Scientist: The target is a GST N-terminal domain-containing protein from the Parcubacteria group, possibly just one domain of it. The site spans a helix, nearby strands and adjoining loops, and the binder is a nanobody, numbered sequentially along its chain.

The target sequence is: MLTLYLQPFCHYCERVLRFISEHELSVHTKDISREASVATELIALGGKRQVPYLIDETAGVSMYESADIIEYLKTHYVH

The starting nanobody is: EVQLVESGGGLVQAGGSLRLSCAASGFTFPPDFMYWYRQAPGKEREWVAAITLDLDTYYADSVKGRFTISRDNSKNTVYLQMNSLKPEDTAVYYCNVRLKLTRTVLRHYWGQGTQVTVSS

Predicted structure:
């Protein structure tokens, strides 16, 4: 299961979302601006309040940086 | 090999207390963050609490004020003191650590879990 933490008006989040849409990837999204608890969750899980942040629970990895996230998705989920 | 072993689960009545432990081993440097998660039957695994190497603590809203995470860095052991337990706290509780694989990528490690059952 893939989960992406994001927020509105985030240019780098939009890059990741465009890639996901273009390749029809299945990714759950969590918007840190909708609930304070989601932002707290991101800080605890990622070590800082920074988006986009990807968790791949199946592979047991997580990562920051839109470029690294896109390359990871491309390598492991796009054929 | 990274190993995480949870203990301290059991059956307790509502309003009671339990203390969970997780012994972690198999890494060269202590992890910056150690975590507790839980998974109730038929639900997704959810984050409960986190503690840093510097002993800063973070909690999910559902447990704030009732649960206390603590850590013994000399033993690489993390604890969860659970007070004022409720039936909705019934779950398998998991210990988790994350170690740097690269500058931006973390690898996740999980224990096998310990069952906590809270009866009304």

How do they meet?

Colleague: The nanobody's Phe33, Tyr35, Trp47 and Tyr58 gather around the target's helix near Ala44, while CDR3 pairs its backbone with the target's Gly60, Ser62 and Tyr64. All structures and binding effects here are computed and would need testing in the laboratory. Each trial is compared with the current lead, initially this starting design.

Scientist: What happens with Y35I/R98I?

Colleague: It is predicted to bind worse. Tyr35 in CDR1 and Arg98 in CDR3 originally hydrogen-bond to the target's backbone at Ala44 and Leu45, respectively. Isoleucine side chains cannot do that, but the variant has no reliable pose, and neither mutation can be blamed individually.

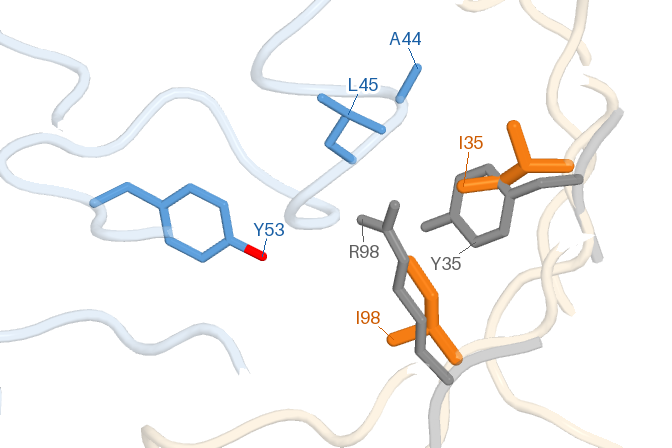
Y35I/R98I near the target's Ala44, Leu45 and Tyr53, with old side chains gray, new ones orange and target residues blue. These views use one predicted model apiece and draw its polar contacts as dashes; the text counts only contacts that most of the models share.

Scientist: And H108T, in CDR3?

Colleague: The modelled interface deteriorates. Besides pairing backbones with the target's Gly60, His108 rests against Gly60 and Val61 and hydrogen-bonds to Ser62. Threonine may be too short to do the same, though its placement is uncertain.

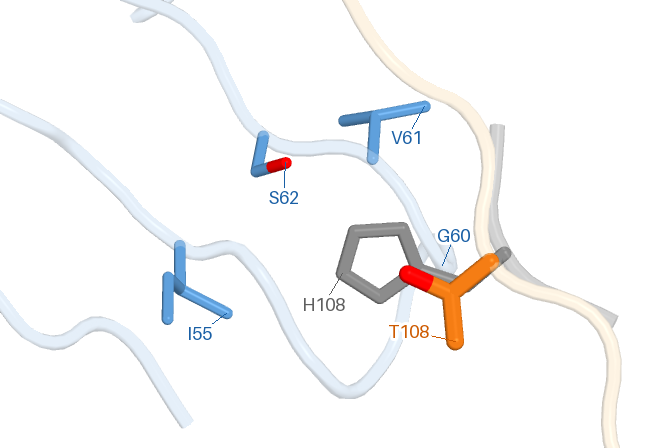
H108T beside the target's Gly60, Val61 and Ser62.

Scientist: What about its neighbour, with R107H?

Colleague: Predicted binding is reduced. Arg107 only grazes the target's Gly60 and Val61, and the variant cannot be placed confidently, so the contacts offer little explanation.

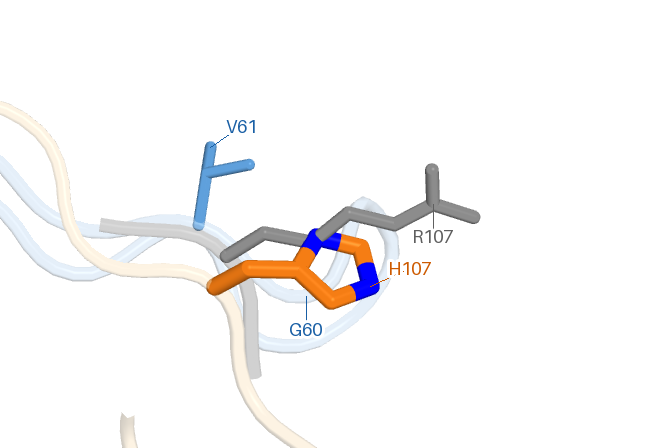
R107H near the target's Gly60 and Val61.

Scientist: How does Y58D fare, in CDR2?

Colleague: It is expected to hurt. Tyr58 lies against the target's Ile43 and Ala44, and a short, charged aspartate is probably a poor cover for that nonpolar patch. No dependable pose emerges.

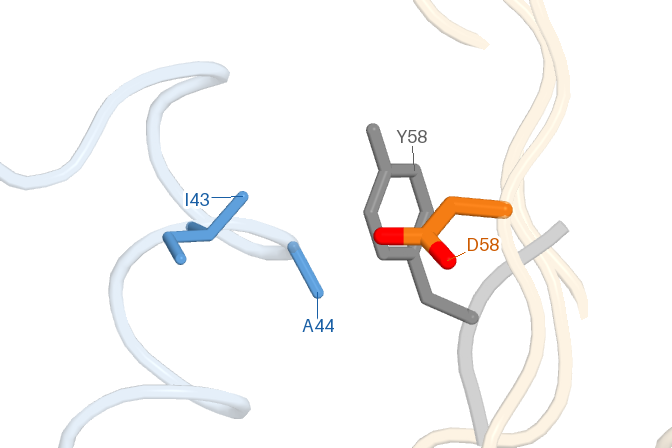
Y58D beside the target's Ile43 and Ala44.

Scientist: What does R98K do?

Colleague: The modelled interface improves greatly, and this becomes the current lead. Arginine's hydrogen bond to the backbone of the target's Leu45 disappears, and lysine merely brushes that residue. Losing a bond does not explain a gain, but perhaps the bulky guanidinium group is awkward to accommodate here.

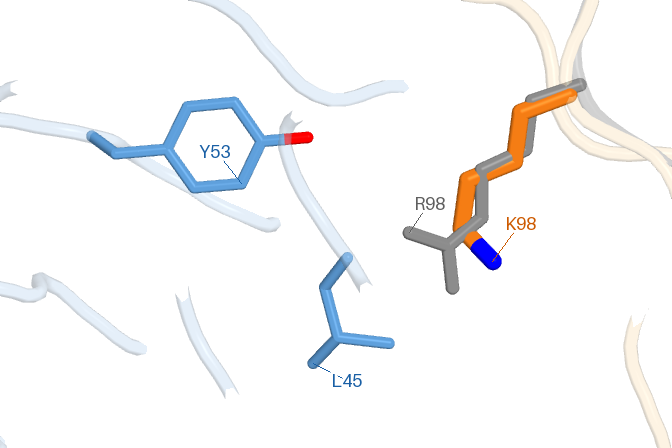
R98K near the target's Leu45 and Tyr53.

Scientist: With Lys98 in place, what about Y58V/R107Y?

Colleague: That pair is predicted to bind much worse, with no trustworthy pose. Valine may lack the reach of Tyr58 over the target's Ile43 and Ala44, but the light touch of Arg107 on the target's strand changes too, so the cause is unresolved.

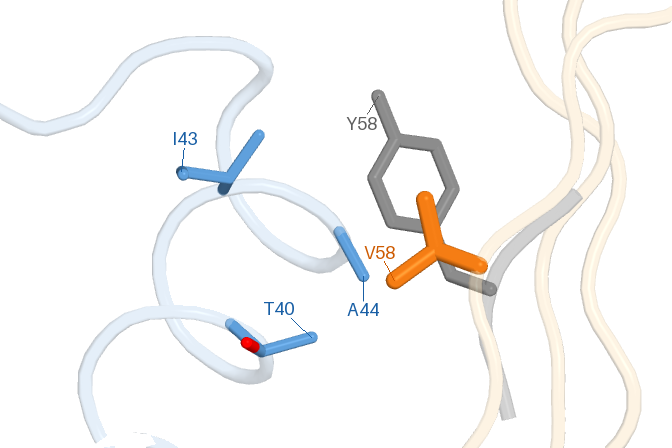
Y58V beside the target's Thr40, Ile43 and Ala44.

Scientist: And F33L/L106V?

Colleague: Predicted binding is sharply reduced. In the current lead, Phe33 in CDR1 sits against the target's Ala44 and Gly47, and Leu106 in CDR3 pairs backbones with its Ser62. Both replacements stay hydrophobic but change shape, and the binder's position becomes uncertain.

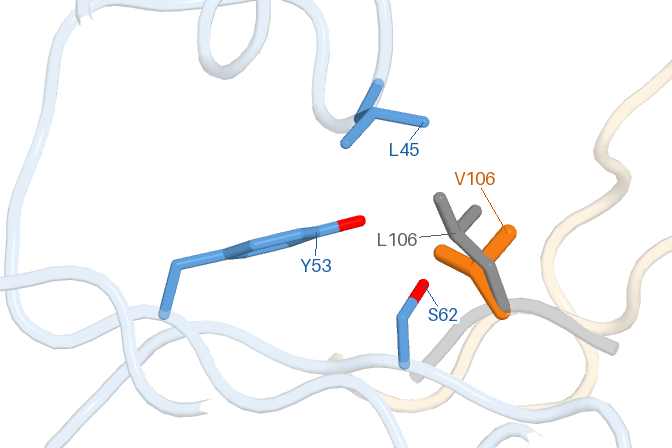
L106V near the target's Leu45, Tyr53 and Ser62.

Scientist: What does F33L do alone?

Colleague: It is expected to hurt badly, again leaving no reliable pose, so it could account for the pair's result. A flat ring may lie against the target's Ala44 and Gly47 more comfortably than branched leucine.

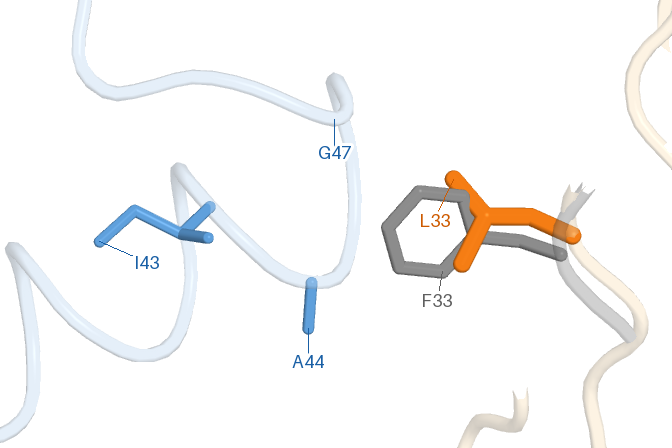
F33L near the target's Ile43, Ala44 and Gly47.

Scientist: And L106V alone?

Colleague: The modelled interface deteriorates. Valine keeps the backbone bond to the target's Ser62, but the binder's Thr104 loses its hydrogen bonds to the target's Tyr64 and Asp68. Thr104 now just leans on Asp68, and the binder's Val105 gains contact with the target's Val61. Branching close to the backbone may nudge the loop out of position.

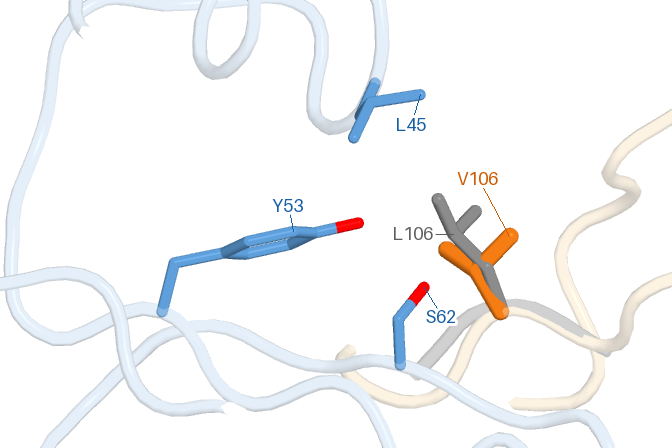
L106V beside the target's Leu45, Tyr53 and Ser62.

Scientist: How about Y35L/R107S?

Colleague: It is predicted to bind far worse and cannot be placed with confidence. Leucine lacks the hydroxyl with which Tyr35 bonds to the backbone of the target's Ala44, and the ring that covers Ala44 and Leu45. That is a plausible cause, though shortening Arg107 may contribute.

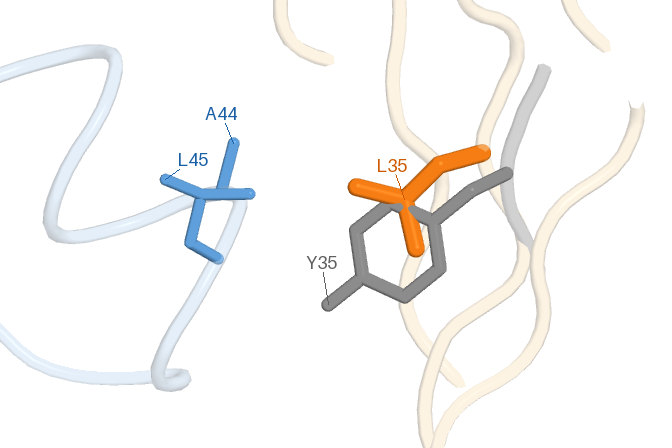
Y35L beside the target's Ala44 and Leu45.

Scientist: What comes of Y35E/V105P?

Colleague: Predicted binding is greatly reduced, with no settled pose. Glutamate brings a charge where Tyr35 meets the target's nonpolar Ala44 and Leu45. Proline replaces a valine resting on the target's Met63 and constrains the CDR3 backbone. Either could be responsible.

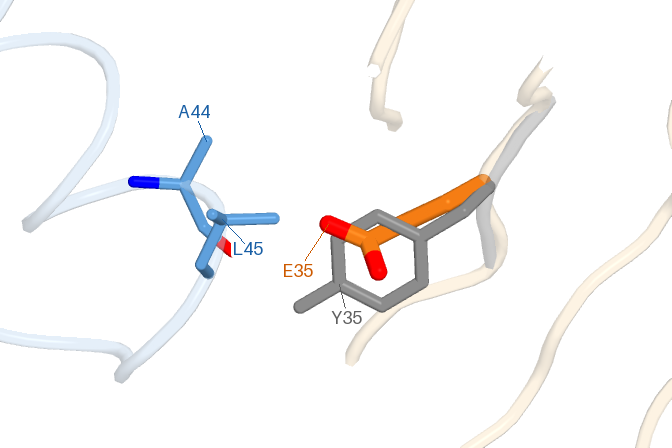
Y35E near the target's Ala44 and Leu45, with the variant laid onto the earlier design's pose.

Scientist: And two aromatics, L106F/R107Y?

Colleague: The modelled interface deteriorates severely. Yet Phe106 keeps the backbone bond to the target's Ser62 and reaches its Tyr64, Tyr107 settles against its Val61, and the binder's Lys98 gains a hydrogen bond to the backbone of the target's Leu45. These added contacts do not explain the result.

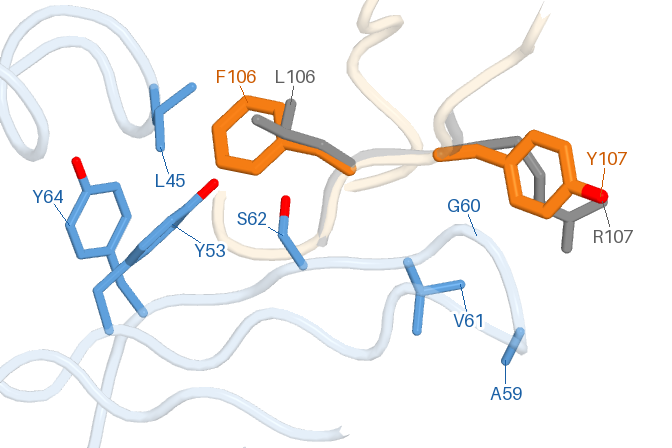
L106F/R107Y near the target's Val61, Ser62 and Tyr64.

Scientist: What about T104D, in CDR3?

Colleague: On this lead it is expected to hurt. Aspartate retains the backbone bond to the target's Tyr64 but gives up threonine's hydrogen bond to Asp68 and its packing on Glu65. Its negative charge sits near both of those acidic target residues with no positive partner, which probably costs it.

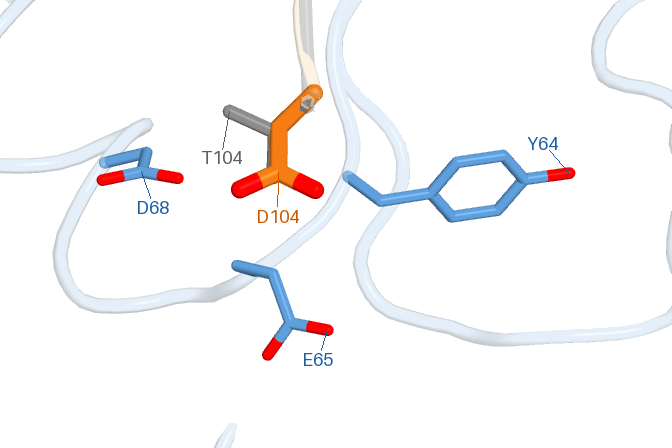
T104D beside the target's Tyr64, Glu65 and Asp68.

Scientist: How does F33Y compare?

Colleague: It is predicted to bind worse. Tyrosine lies against the target's Ala44 and Gly47 just as phenylalanine does, so the contacts give no clear reason. The added hydroxyl finds no hydrogen-bond partner on the target, which may matter.

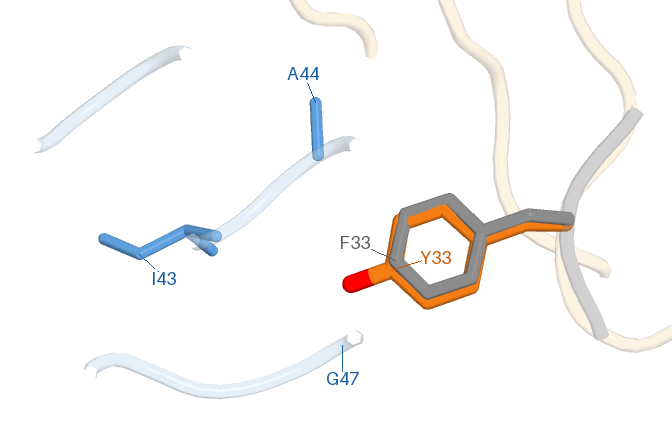
F33Y near the target's Ile43, Ala44 and Gly47.

Scientist: And F33A/L106M?

Colleague: Predicted binding is essentially unchanged, so the current lead stays. Ala33 has no lasting contact with the target, while Met106 keeps the backbone bond to the target's Ser62 and reaches its Gly46 and Tyr53. Flexible methionine may make up for the missing ring, but neither effect is isolated.

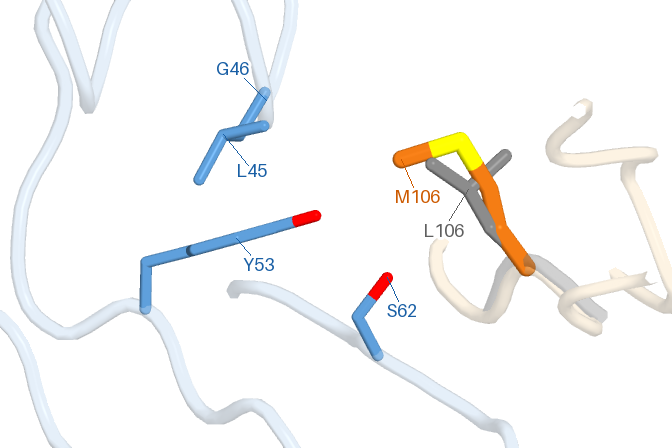
L106M among the target's Leu45, Gly46, Tyr53 and Ser62.

Scientist: What happens with K98R/H108K?

Colleague: The pair is expected to hurt considerably, and no reliable pose emerges. It restores the less favorable arginine near the target's Leu45 and removes the histidine ring that meets its Gly60, Val61 and Ser62. Earlier trials suggest both could contribute.

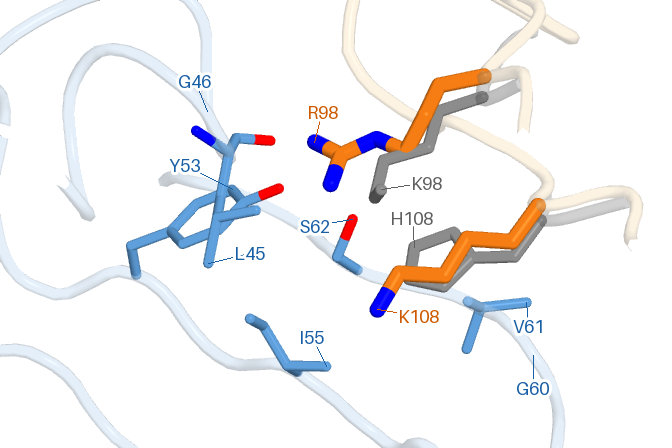
K98R/H108K near the target's Leu45, Gly60, Val61 and Ser62, with the variant laid onto the earlier design's pose.

Scientist: And two glycines, D54G/K98G?

Colleague: Predicted binding is improved, and both mutations pass into the current lead. Position 54 in CDR2 has no persistent target contact before or after, and position 98 loses its faint touch on the target's Leu45. Around them, Phe33 trades the target's Ala44 for Gly46, Tyr35 moves its hydrogen bond from the Ala44 backbone to that of Leu45, Ala50 meets Ala44, and Thr104 packs against the target's Tyr64. Removing side chains may let the binder settle differently, though neither glycine can take the credit alone.

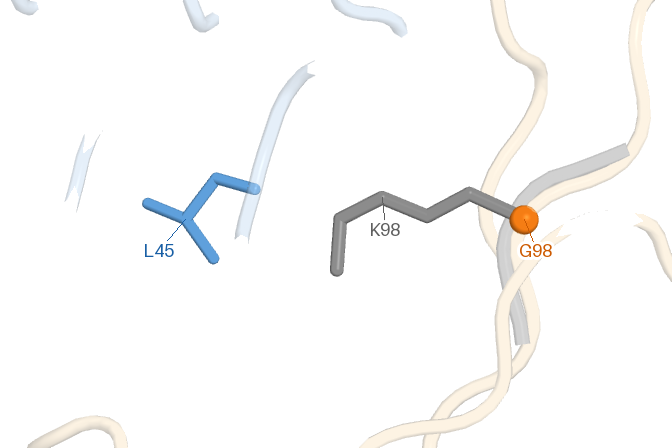
K98G near the target's Leu45.

Scientist: On that background, what does Y35I do?

Colleague: The modelled interface deteriorates markedly. Isoleucine still touches the target's Leu45 but cannot hydrogen-bond to its backbone. The binder's framework Arg45 also loses a salt bridge with the target's Glu57, and Thr104 no longer packs against the target's Tyr64. This suggests that Tyr35 helps hold the whole binder in position.

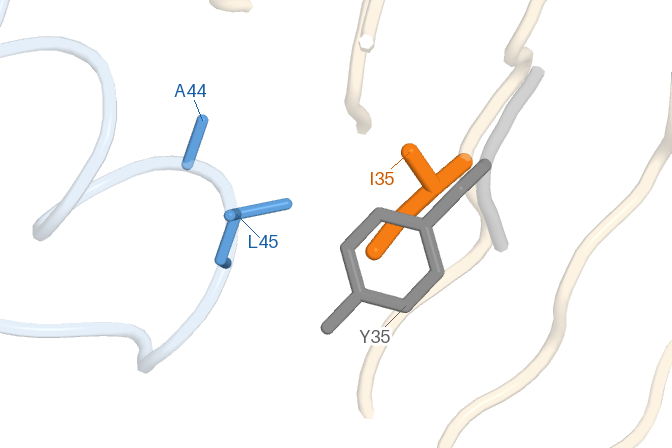
Y35I beside the target's Ala44 and Leu45.

Scientist: And T104D, now with the two glycines?

Colleague: Here it is predicted to bind better, and it becomes the current lead. Aspartate again keeps the backbone bond to the target's Tyr64, loses the hydrogen bond to Asp68 and sits close to the negative charges of Glu65 and Asp68. This time, however, it stays packed against Glu65 and forms a salt bridge with the target's Lys48. The adjusted pose may bring that lysine within reach and offset the repulsion.

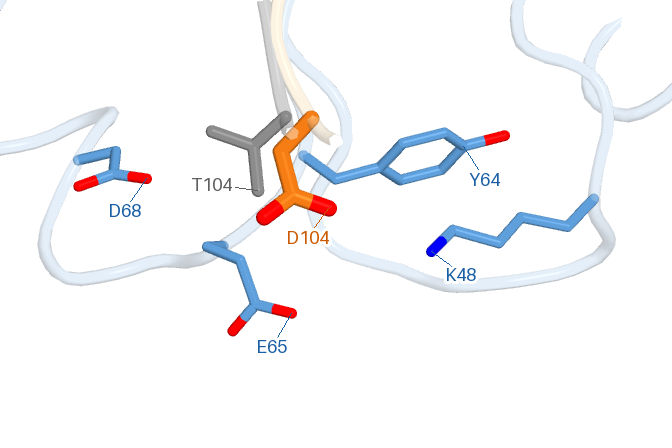
T104D among the target's Lys48, Tyr64, Glu65 and Asp68.

Scientist: Which design comes out best overall?

Colleague: This one, which differs from the start by D54G/R98G/T104D. It is predicted to bind far better than the starting nanobody, and its modelled interface is a confident one.

Its sequence is: EVQLVESGGGLVQAGGSLRLSCAASGFTFPPDFMYWYRQAPGKEREWVAAITLGLDTYYADSVKGRFTISRDNSKNTVYLQMNSLKPEDTAVYYCNVGLKLTRDVLRHYWGQGTQVTVSS

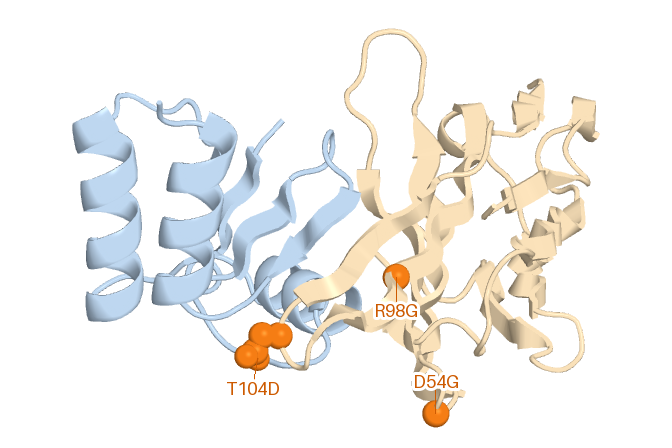
The whole final complex, with the target pale blue, the binder pale orange and side chains that differ from the start shown as orange spheres.

Scientist: So what does this target want from a binder?

Colleague: The predictions favor aromatic cover for the target's helix around Ile43, Ala44 and Leu45. The binder's Tyr35 supplies both a ring and a hydrogen bond to exposed backbone, and Tyr58 and Trp47 pack alongside, although Trp47 is never varied. At binder position 33, phenylalanine is preferred to leucine or tyrosine, and alanine is tolerated in combination with Met106.

They also favor a CDR3 that pairs its backbone with the target's Gly60, Ser62 and Tyr64. That stretch carries Val105 against the target's Met63, leucine or perhaps methionine at 106, and histidine at 108. Arg107, which ends up bonding to the backbone of the target's Ala59, is worth keeping, as is the framework salt bridge from Arg45 to the target's Glu57. Binder position 98 does better with lysine than arginine, and better still with glycine when Gly54 accompanies it.

The predictions argue against replacing Tyr35 or Tyr58 with aliphatic or acidic residues, against valine at 106, and against two aromatics at 106 and 107. Aspartate at binder position 104, beside the target's Glu65 and Asp68, is favored only where it can also reach the target's Lys48.